Editing an antibody Fv against a bacterial DUF4160 domain-containing protein

Our target is a DUF4160 domain-containing protein from bacteria, and the binder is an antibody Fv with a heavy chain (HC) and a light chain (LC), each numbered sequentially.

Target sequence: MPTVLRVGPYRFFFYAGDYDEPPHIHVERESRTAKLWHDPVRLERSGGFSRAETQKIGRLVEQHKASLLRSWDEFFND

Starting binder, the first parent sequence: VH: EVQLVESGGGLVQPGGSLRLSCAASGFTISDYYIHWVRKAPGKGLEWVARISIRWDVTRYADSVKGRFTISADTSKNTAYLQMNSLRAEDTAVYYCSRFDPDYYKGLDYWGQGTLVTVSS VL: DIQMTQSPSSLSASVGDRVTITCRASQDIDDELAWYQEKPGKAPKLLIYSASSLYSGVPSRFSGSRSGTDFTLTISSLQPEDFATYYCQQEYSKLWTFGQGTKVEIK

Co-folded model of the target and the binder:
Amino acid sequence: MPTVLRVGPYRFFFYAGDYDEPPHIHVERESRTAKLWHDPVRLERSGGFSRAETQKIGRLVEQHKASLLRSWDEFFND
Amino acid sequence: EVQLVESGGGLVQPGGSLRLSCAASGFTISDYYIHWVRKAPGKGLEWVARISIRWDVTRYADSVKGRFTISADTSKNTAYLQMNSLRAEDTAVYYCSRFDPDYYKGLDYWGQGTLVTVSS
Amino acid sequence: DIQMTQSPSSLSASVGDRVTITCRASQDIDDELAWYQEKPGKAPKLLIYSASSLYSGVPSRFSGSRSGTDFTLTISSLQPEDFATYYCQQEYSKLWTFGQGTKVEIK
């Protein structure tokens, strides 16, 4: 699961097996995880994050959207 | 309780066709990937196919590509494996299993398998 | 296509032994590897996911580790119910592949 971005305590990554889904990003902090779509940015699943923290994660994903999508396209469409 | 039950195995001649079913209960198959994995006599496990039902994407092992088709009927919560142009080397116990694309915890639940025998 | 090479093909061990099984990937697969246990007449059972994460309900005597493209399943103290065949499996590529299996037998 390649790391594509680290911001503060958050690790942003994807699984190589994500070939079969629209572009998205997994986010982890310690034992907490989340999965978000890019178009539009929205939460698919949260494991352990509060609503406030998922909103913060959503803003980080929006802020870095172009970079995250570029990393996705380079890995899955190349 | 999560359960997967395979059916439709049997004896078939080379070149014949067979359709396997994977009936799921305790979860909604459109939230998961459904996989088929087989075990031939005296051999190890071999991955065969998967379907992402939600995104309508299928993948096949090279050994079965063009001969096998994986599909699903969400109204019956059931996946299928259509096997055409069967060969002796397709003889195996066929398992279906599920994979959670949100958490990536492997193939966590499996059926008990259905035997397919391809013989003259 | 990613080949997964397990060793040994089989081993004999006694209850209480430390057992180590290795799996080598033909290319980098990051941590996207799982370990399964199979017993005769039964479906495979998930033990380890993401190379080192213990699946819920699996005894803590099982552990997984990674060094580059080499992956290890360890049973710290073998129990009677652990005599089985073990498989590694990569989920990194579009086409998933299993190792050839390692049979653990009673000595």

The structures and the outcomes here all come from a prediction model, and no experiment has tested them.

The first step makes two edits in HC: W55Y in CDR-H2 and P101R in CDR-H3. The pair is expected to be a weaker binder than the parent sequence, so neither edit is kept. In the parent, HC Trp55 packs against Glu21, Pro22 and Trp37 of the target; Tyr55 keeps the first two and loses Trp37. HC Pro101 offers a backbone hydrogen bond to the target's Lys35. Arg101 keeps that bond and adds salt bridges with Glu21 and Glu44, but it also sets its positive charge close to Lys35. The smaller ring at 55 and the crowded charge at 101 could both cost something, and this step can't separate them.

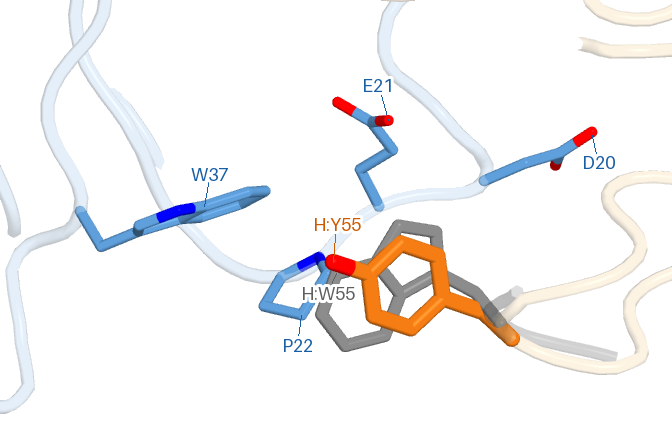
Close-up of HC W55Y, with the old side chain in gray, the new one in orange and the target's Asp20, Glu21, Pro22 and Trp37 in blue. Here and below, any dashes link polar atoms that lie close in one sampled model; the text goes by what most predictions agree on, which may be fewer bonds.

The second step pairs Y104F in CDR-H3 of HC with E91L in CDR-L3 of LC. By the model, this version is more likely to bind, and it becomes the parent sequence. HC Tyr104 starts out packed on Tyr15 and Asp18 of the target, with side-chain hydrogen bonds to Asp18 and to the backbone of Gly17 and Asp18. Phe104 has no hydroxyl, so those bonds go, while its packing now takes in Gly17 too. At LC 91, both Glu and Leu sit only at the fringe of Gly17. Losing hydrogen bonds wouldn't normally suggest a gain, so the contacts leave this result unexplained, and the credit stays with the pair.

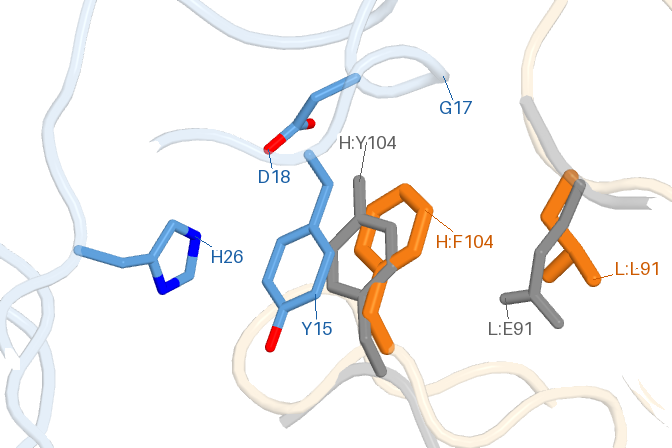
Close-up of HC Y104F and LC E91L, with the target's Tyr15, Gly17, Asp18 and His26.

Step three is a single edit, P101K in HC. It is expected to be a weaker binder, and the parent sequence stands. Lys101 keeps the backbone hydrogen bond to the target's Lys35 and gains packing and a salt bridge with Glu21. On paper that is a richer set of contacts than proline's. The likely catch is again charge: the new positive group lies close to Lys35, which is positive as well. Here the edit is alone, so the loss belongs to position 101.

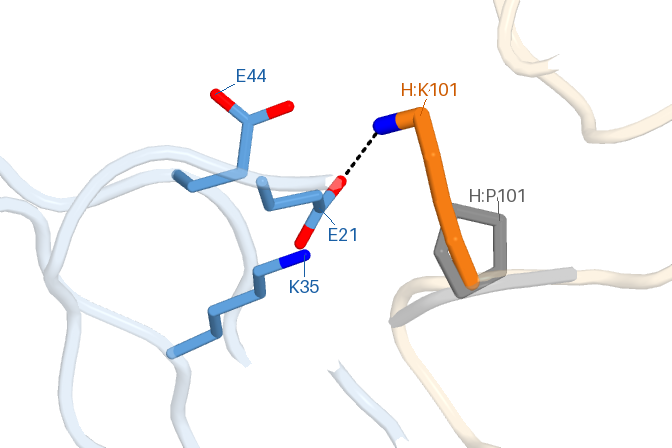
Close-up of HC P101K, with the target's Glu21, Lys35 and Glu44.

Next we return to HC 104 with F104H. This one is expected to be a stronger binder, and His104 is carried forward. Phe104 packs on Tyr15, Gly17 and Asp18 of the target. His104 keeps only Tyr15 as a packing partner, but it forms a hydrogen bond to Asp18. Nearby, HC Tyr33 and HC Trp55 each pick up a hydrogen bond to Glu21. A reasonable inference is that histidine, which can carry some positive charge, suits a spot beside the acidic Asp18.

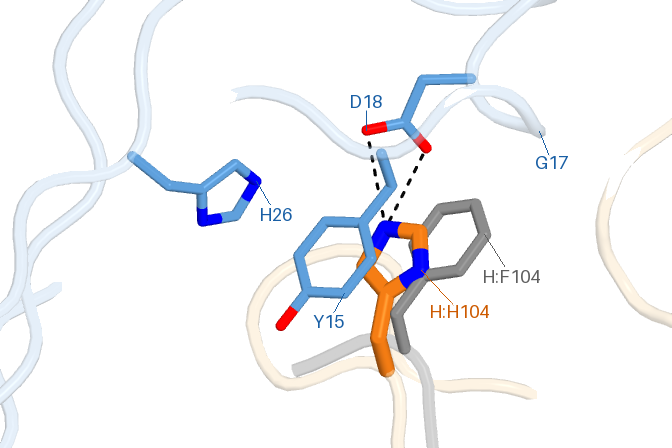
Close-up of HC F104H, with the target's Tyr15, Gly17, Asp18 and His26.

The fifth step makes two edits in HC: Y33H in CDR-H1 and P101E in CDR-H3. Together they are less likely to bind, by the model, and both are dropped. HC Tyr33 had packed on Asp20 and Glu21 and hydrogen-bonded to Glu21; His33 holds no steady contact with the target. Glu101 keeps the backbone hydrogen bond to Lys35 and packs on Glu21, yet it brings a negative charge up to that negative residue. Either change could plausibly hurt, and the step doesn't tell us how much each one does.

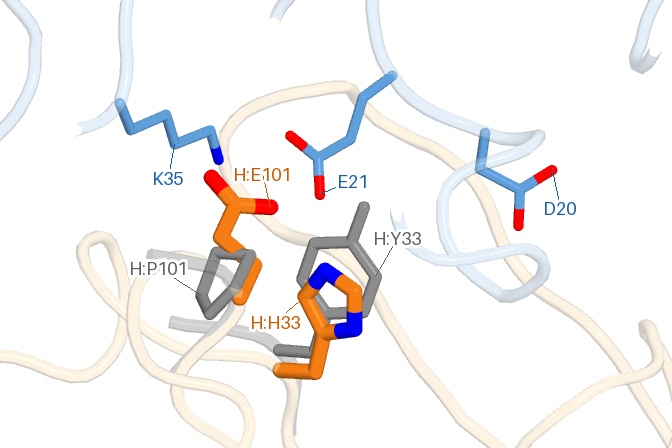
Close-up of HC Y33H and P101E, with the target's Asp20, Glu21 and Lys35.

Step six puts tyrosine back at HC 104, as H104Y. It is expected to be a much weaker binder, so His104 stays. This is the result to remember when reading contact lists. Tyr104 packs on both Tyr15 and Asp18, and regains its hydrogen bonds to Asp18 and to the backbone of Gly17 and Asp18. It has more contacts than histidine and a far poorer outcome. The contacts don't explain that, though the idea that some positive charge helps beside Asp18 still fits, since tyrosine is neutral here.

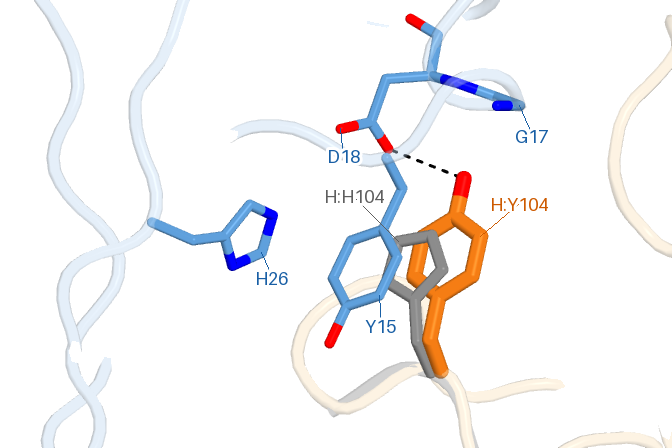
Close-up of HC H104Y, with the target's Tyr15, Gly17, Asp18 and His26.

In step seven the edits are Y33F in HC and K94N in CDR-L3 of LC. The pair is expected to be a weaker binder, and the parent sequence is unchanged. HC Phe33 still packs on Asp20 and Glu21 but can't make tyrosine's hydrogen bond to Glu21. LC Asn94 packs on the target's Tyr19, just as Lys94 did. The missing hydroxyl at 33 is the more visible loss, though the LC edit may have contributed.

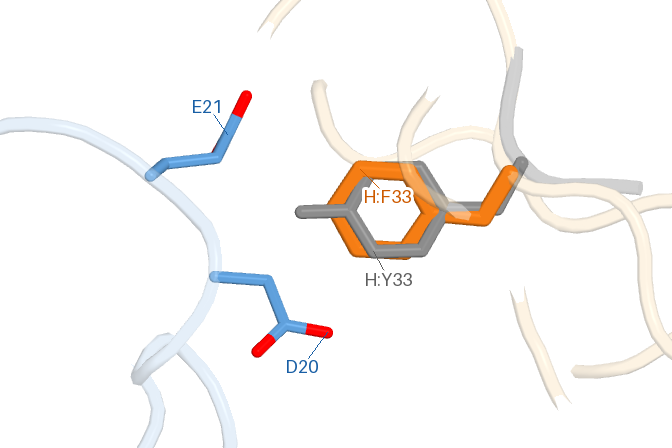
Close-up of HC Y33F, with the target's Asp20 and Glu21.

Step eight is D102F, in the middle of CDR-H3 of HC. By the model it is more likely to bind, and Phe102 joins the parent sequence. Asp102 had salt bridges with Lys35 and Arg45 of the target, but it also sat near the like-charged Glu44. Phe102 gives up the salt bridges and packs across Thr33, Ala34, Lys35, Arg45, Ser46 and Gly47. It seems that a broad aromatic surface is worth more on this pair of strands than a small charged group.

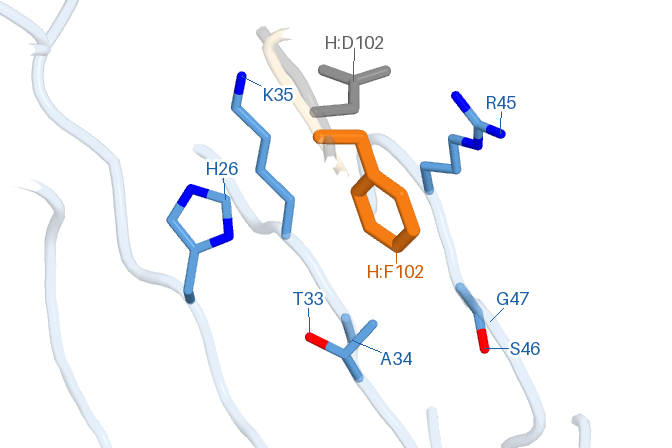
Close-up of HC D102F, with the target's His26, Thr33, Ala34, Lys35, Arg45, Ser46 and Gly47.

Now to the light chain, with D30T in CDR-L1. It is expected to bind about as well as the parent sequence, which we keep. Asp30 makes a side-chain hydrogen bond to the backbone of the target's Met1, and Thr30 makes the same one. The negative charge itself doesn't appear to matter much here.

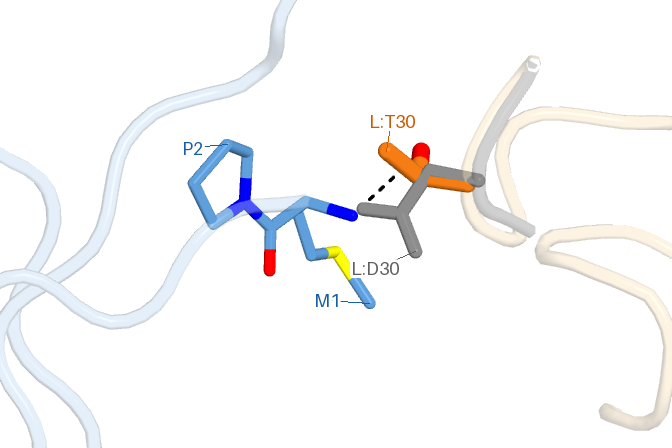
Close-up of LC D30T, with the target's Met1 and Pro2.

Step ten is L91M in CDR-L3 of LC. The model sees no real difference, and Leu91 remains. Both side chains are uncharged and greasy, and both only graze Gly17. LC Tyr92 loses its packing on Phe75, apparently at little cost.

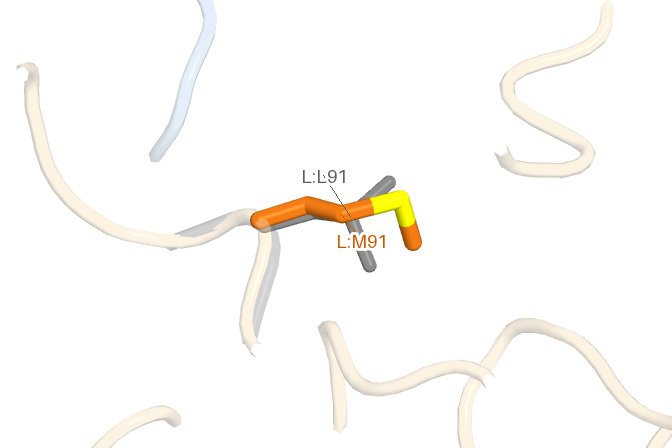
Close-up of LC L91M, where no target residue is close enough to be drawn.

Step eleven combines those two LC edits, D30T and L91M. The double edit is again predicted to be on a par with the parent sequence, and isn't carried forward. Thr30 keeps the hydrogen bond to the backbone of Met1, and Met91 stays at the edge of Gly17. Two near-neutral edits remain near-neutral together.

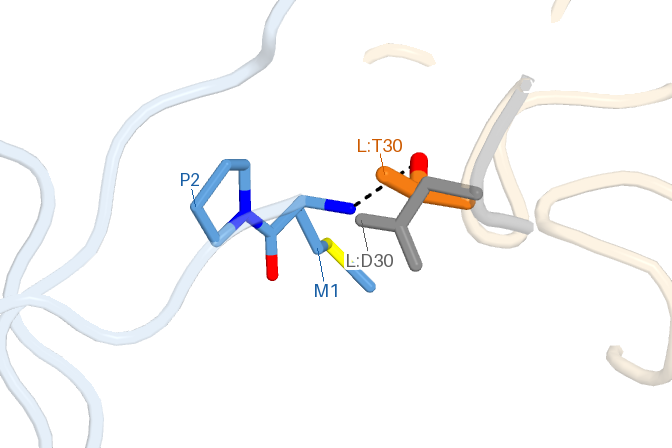
Close-up of LC D30T, from the step that pairs it with L91M, with the target's Met1 and Pro2.

Step twelve moves one residue along CDR-L1 of LC, with D31N. Its expected binding is much the same, so Asp31 stays. Asp31 hydrogen-bonds to the backbone of Met1; Asn31 does too, and also packs on Met1. Asparagine is close to aspartate in size and still polar, which may be all this position asks.

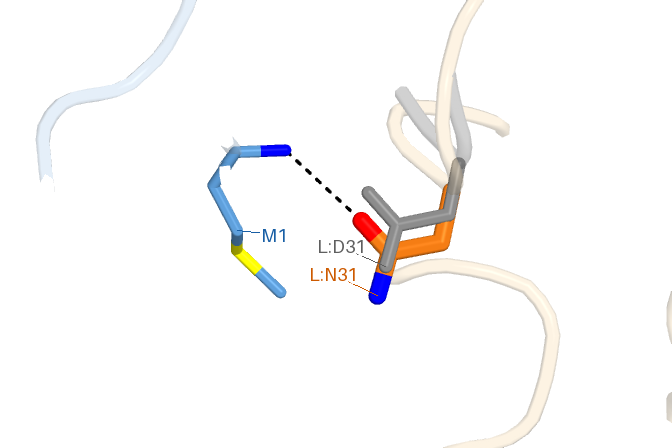
Close-up of LC D31N, with the target's Met1.

Step thirteen is S93A in CDR-L3 of LC. It too is predicted to leave binding roughly where it was, and the parent sequence holds. Residue 93 lies at the margin of the target's Tyr19 with either side chain, so a lost hydroxyl has little to give up. The neighbouring Tyr92 loses its backbone hydrogen bond with Gly17 and its packing on Phe75, without a clear penalty.

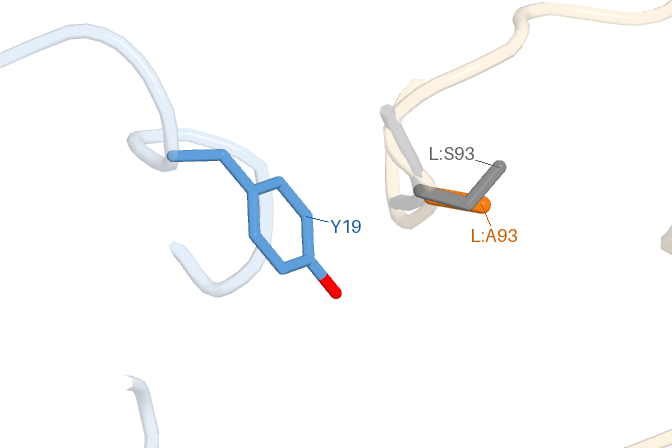
Close-up of LC S93A, with the target's Tyr19.

Step fourteen is Y92W, also in CDR-L3 of LC. The outcome is level with the parent sequence, and Tyr92 is retained. Tyr92 packs on Ala16 and Phe75 and shares a backbone hydrogen bond with Gly17. Trp92 keeps all of that and reaches Pro2 as well, while LC Glu32 loses its hydrogen bond to the backbone of Gly17. The larger ring's extra packing may simply be offset by that loss.

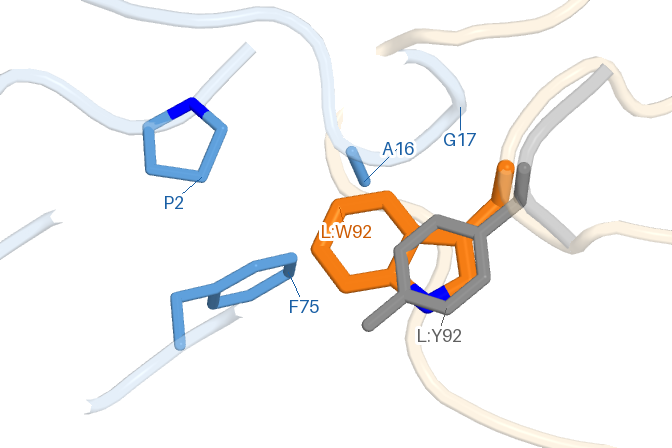
Close-up of LC Y92W, with the target's Pro2, Ala16, Gly17 and Phe75.

Step fifteen goes back to HC 102 with F102V. This version is less likely to bind, by the model, and Phe102 stays. Valine is greasy but much smaller: it packs only on Lys35 and Arg45, where phenylalanine also covers Thr33, Ala34, Ser46 and Gly47. Size, then, seems to count here as well as greasiness.

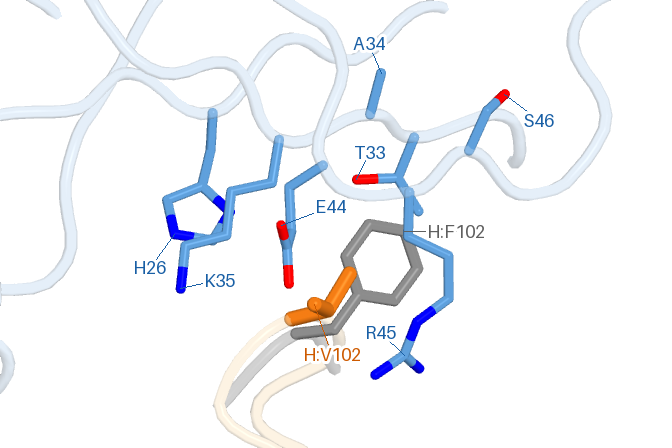
Close-up of HC F102V, with the target's His26, Thr33, Ala34, Lys35, Glu44, Arg45 and Ser46.

Step sixteen joins H104F in HC to D30P in LC. The pair is expected to be a much weaker binder, and neither edit is kept. Phe104 packs on Tyr15, Gly17 and Asp18 but loses histidine's hydrogen bond to Asp18. LC Pro30 loses the side-chain hydrogen bond to the backbone of Met1. Both edits remove polar contacts, and the blame can't be divided between them.

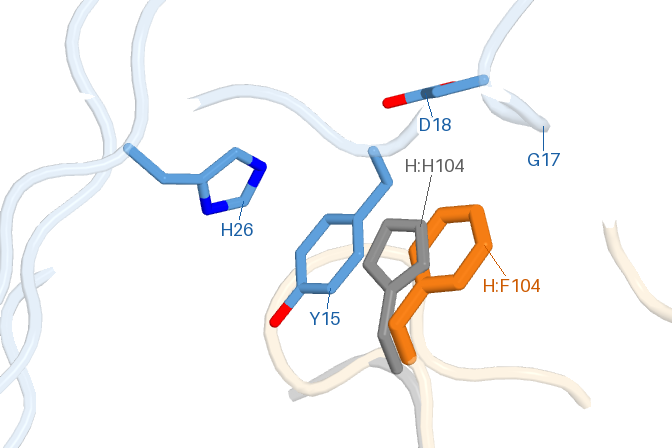
Close-up of HC H104F, with the target's Tyr15, Gly17, Asp18 and His26.

So the best design is the parent sequence from step eight. It carries D102F and Y104H in HC and E91L in LC, and is expected to be a much stronger binder than the starting design.

Best design: VH: EVQLVESGGGLVQPGGSLRLSCAASGFTISDYYIHWVRKAPGKGLEWVARISIRWDVTRYADSVKGRFTISADTSKNTAYLQMNSLRAEDTAVYYCSRFDPFYHKGLDYWGQGTLVTVSS VL: DIQMTQSPSSLSASVGDRVTITCRASQDIDDELAWYQEKPGKAPKLLIYSASSLYSGVPSRFSGSRSGTDFTLTISSLQPEDFATYYCQQLYSKLWTFGQGTKVEIK

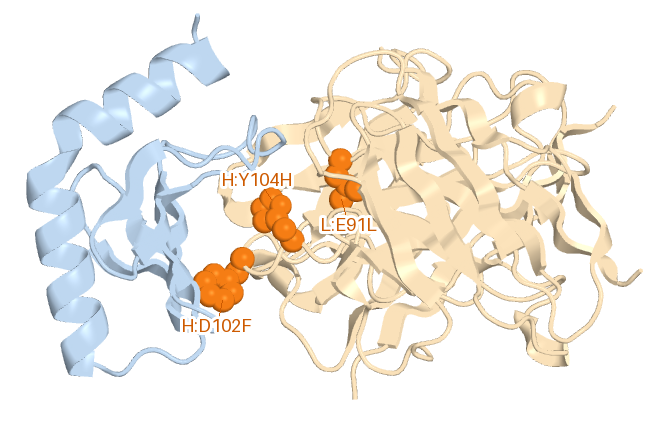
The whole final complex, with the target in pale blue, the binder in pale orange and the side chains that differ from the start as orange spheres.

What does this target want from a binder? The predictions favor a heavy chain that does most of the work. At HC 102 they favor a large aromatic side chain lying over the strands around Lys35 and Arg45; aspartate and valine both do less well. At HC 104, beside Tyr15 and Asp18, they favor histidine, and tyrosine is the one to avoid despite its many contacts. HC 101 is best left as proline: lysine is worse by itself, and arginine and glutamate are worse in company, each placing its charge near a like charge on the target.

Tyrosine at HC 33 and tryptophan at HC 55 look worth keeping for their contacts with Glu21, although their replacements were only tried alongside other edits. HC Arg50 and Arg59 form salt bridges with Asp20, and HC Arg54 forms one with Glu44. Those match the target's acidic residues, but no step tests them.

The light chain is more forgiving. Positions 30 and 31 accept small polar side chains that can reach the backbone of Met1, with proline at 30 a doubtful choice. Position 91 takes leucine or methionine equally well, 92 takes tyrosine or tryptophan, and 93 takes serine or alanine. Above all, don't just count contacts: at HC 101 and HC 104, the side chains with more of them are predicted to bind less well.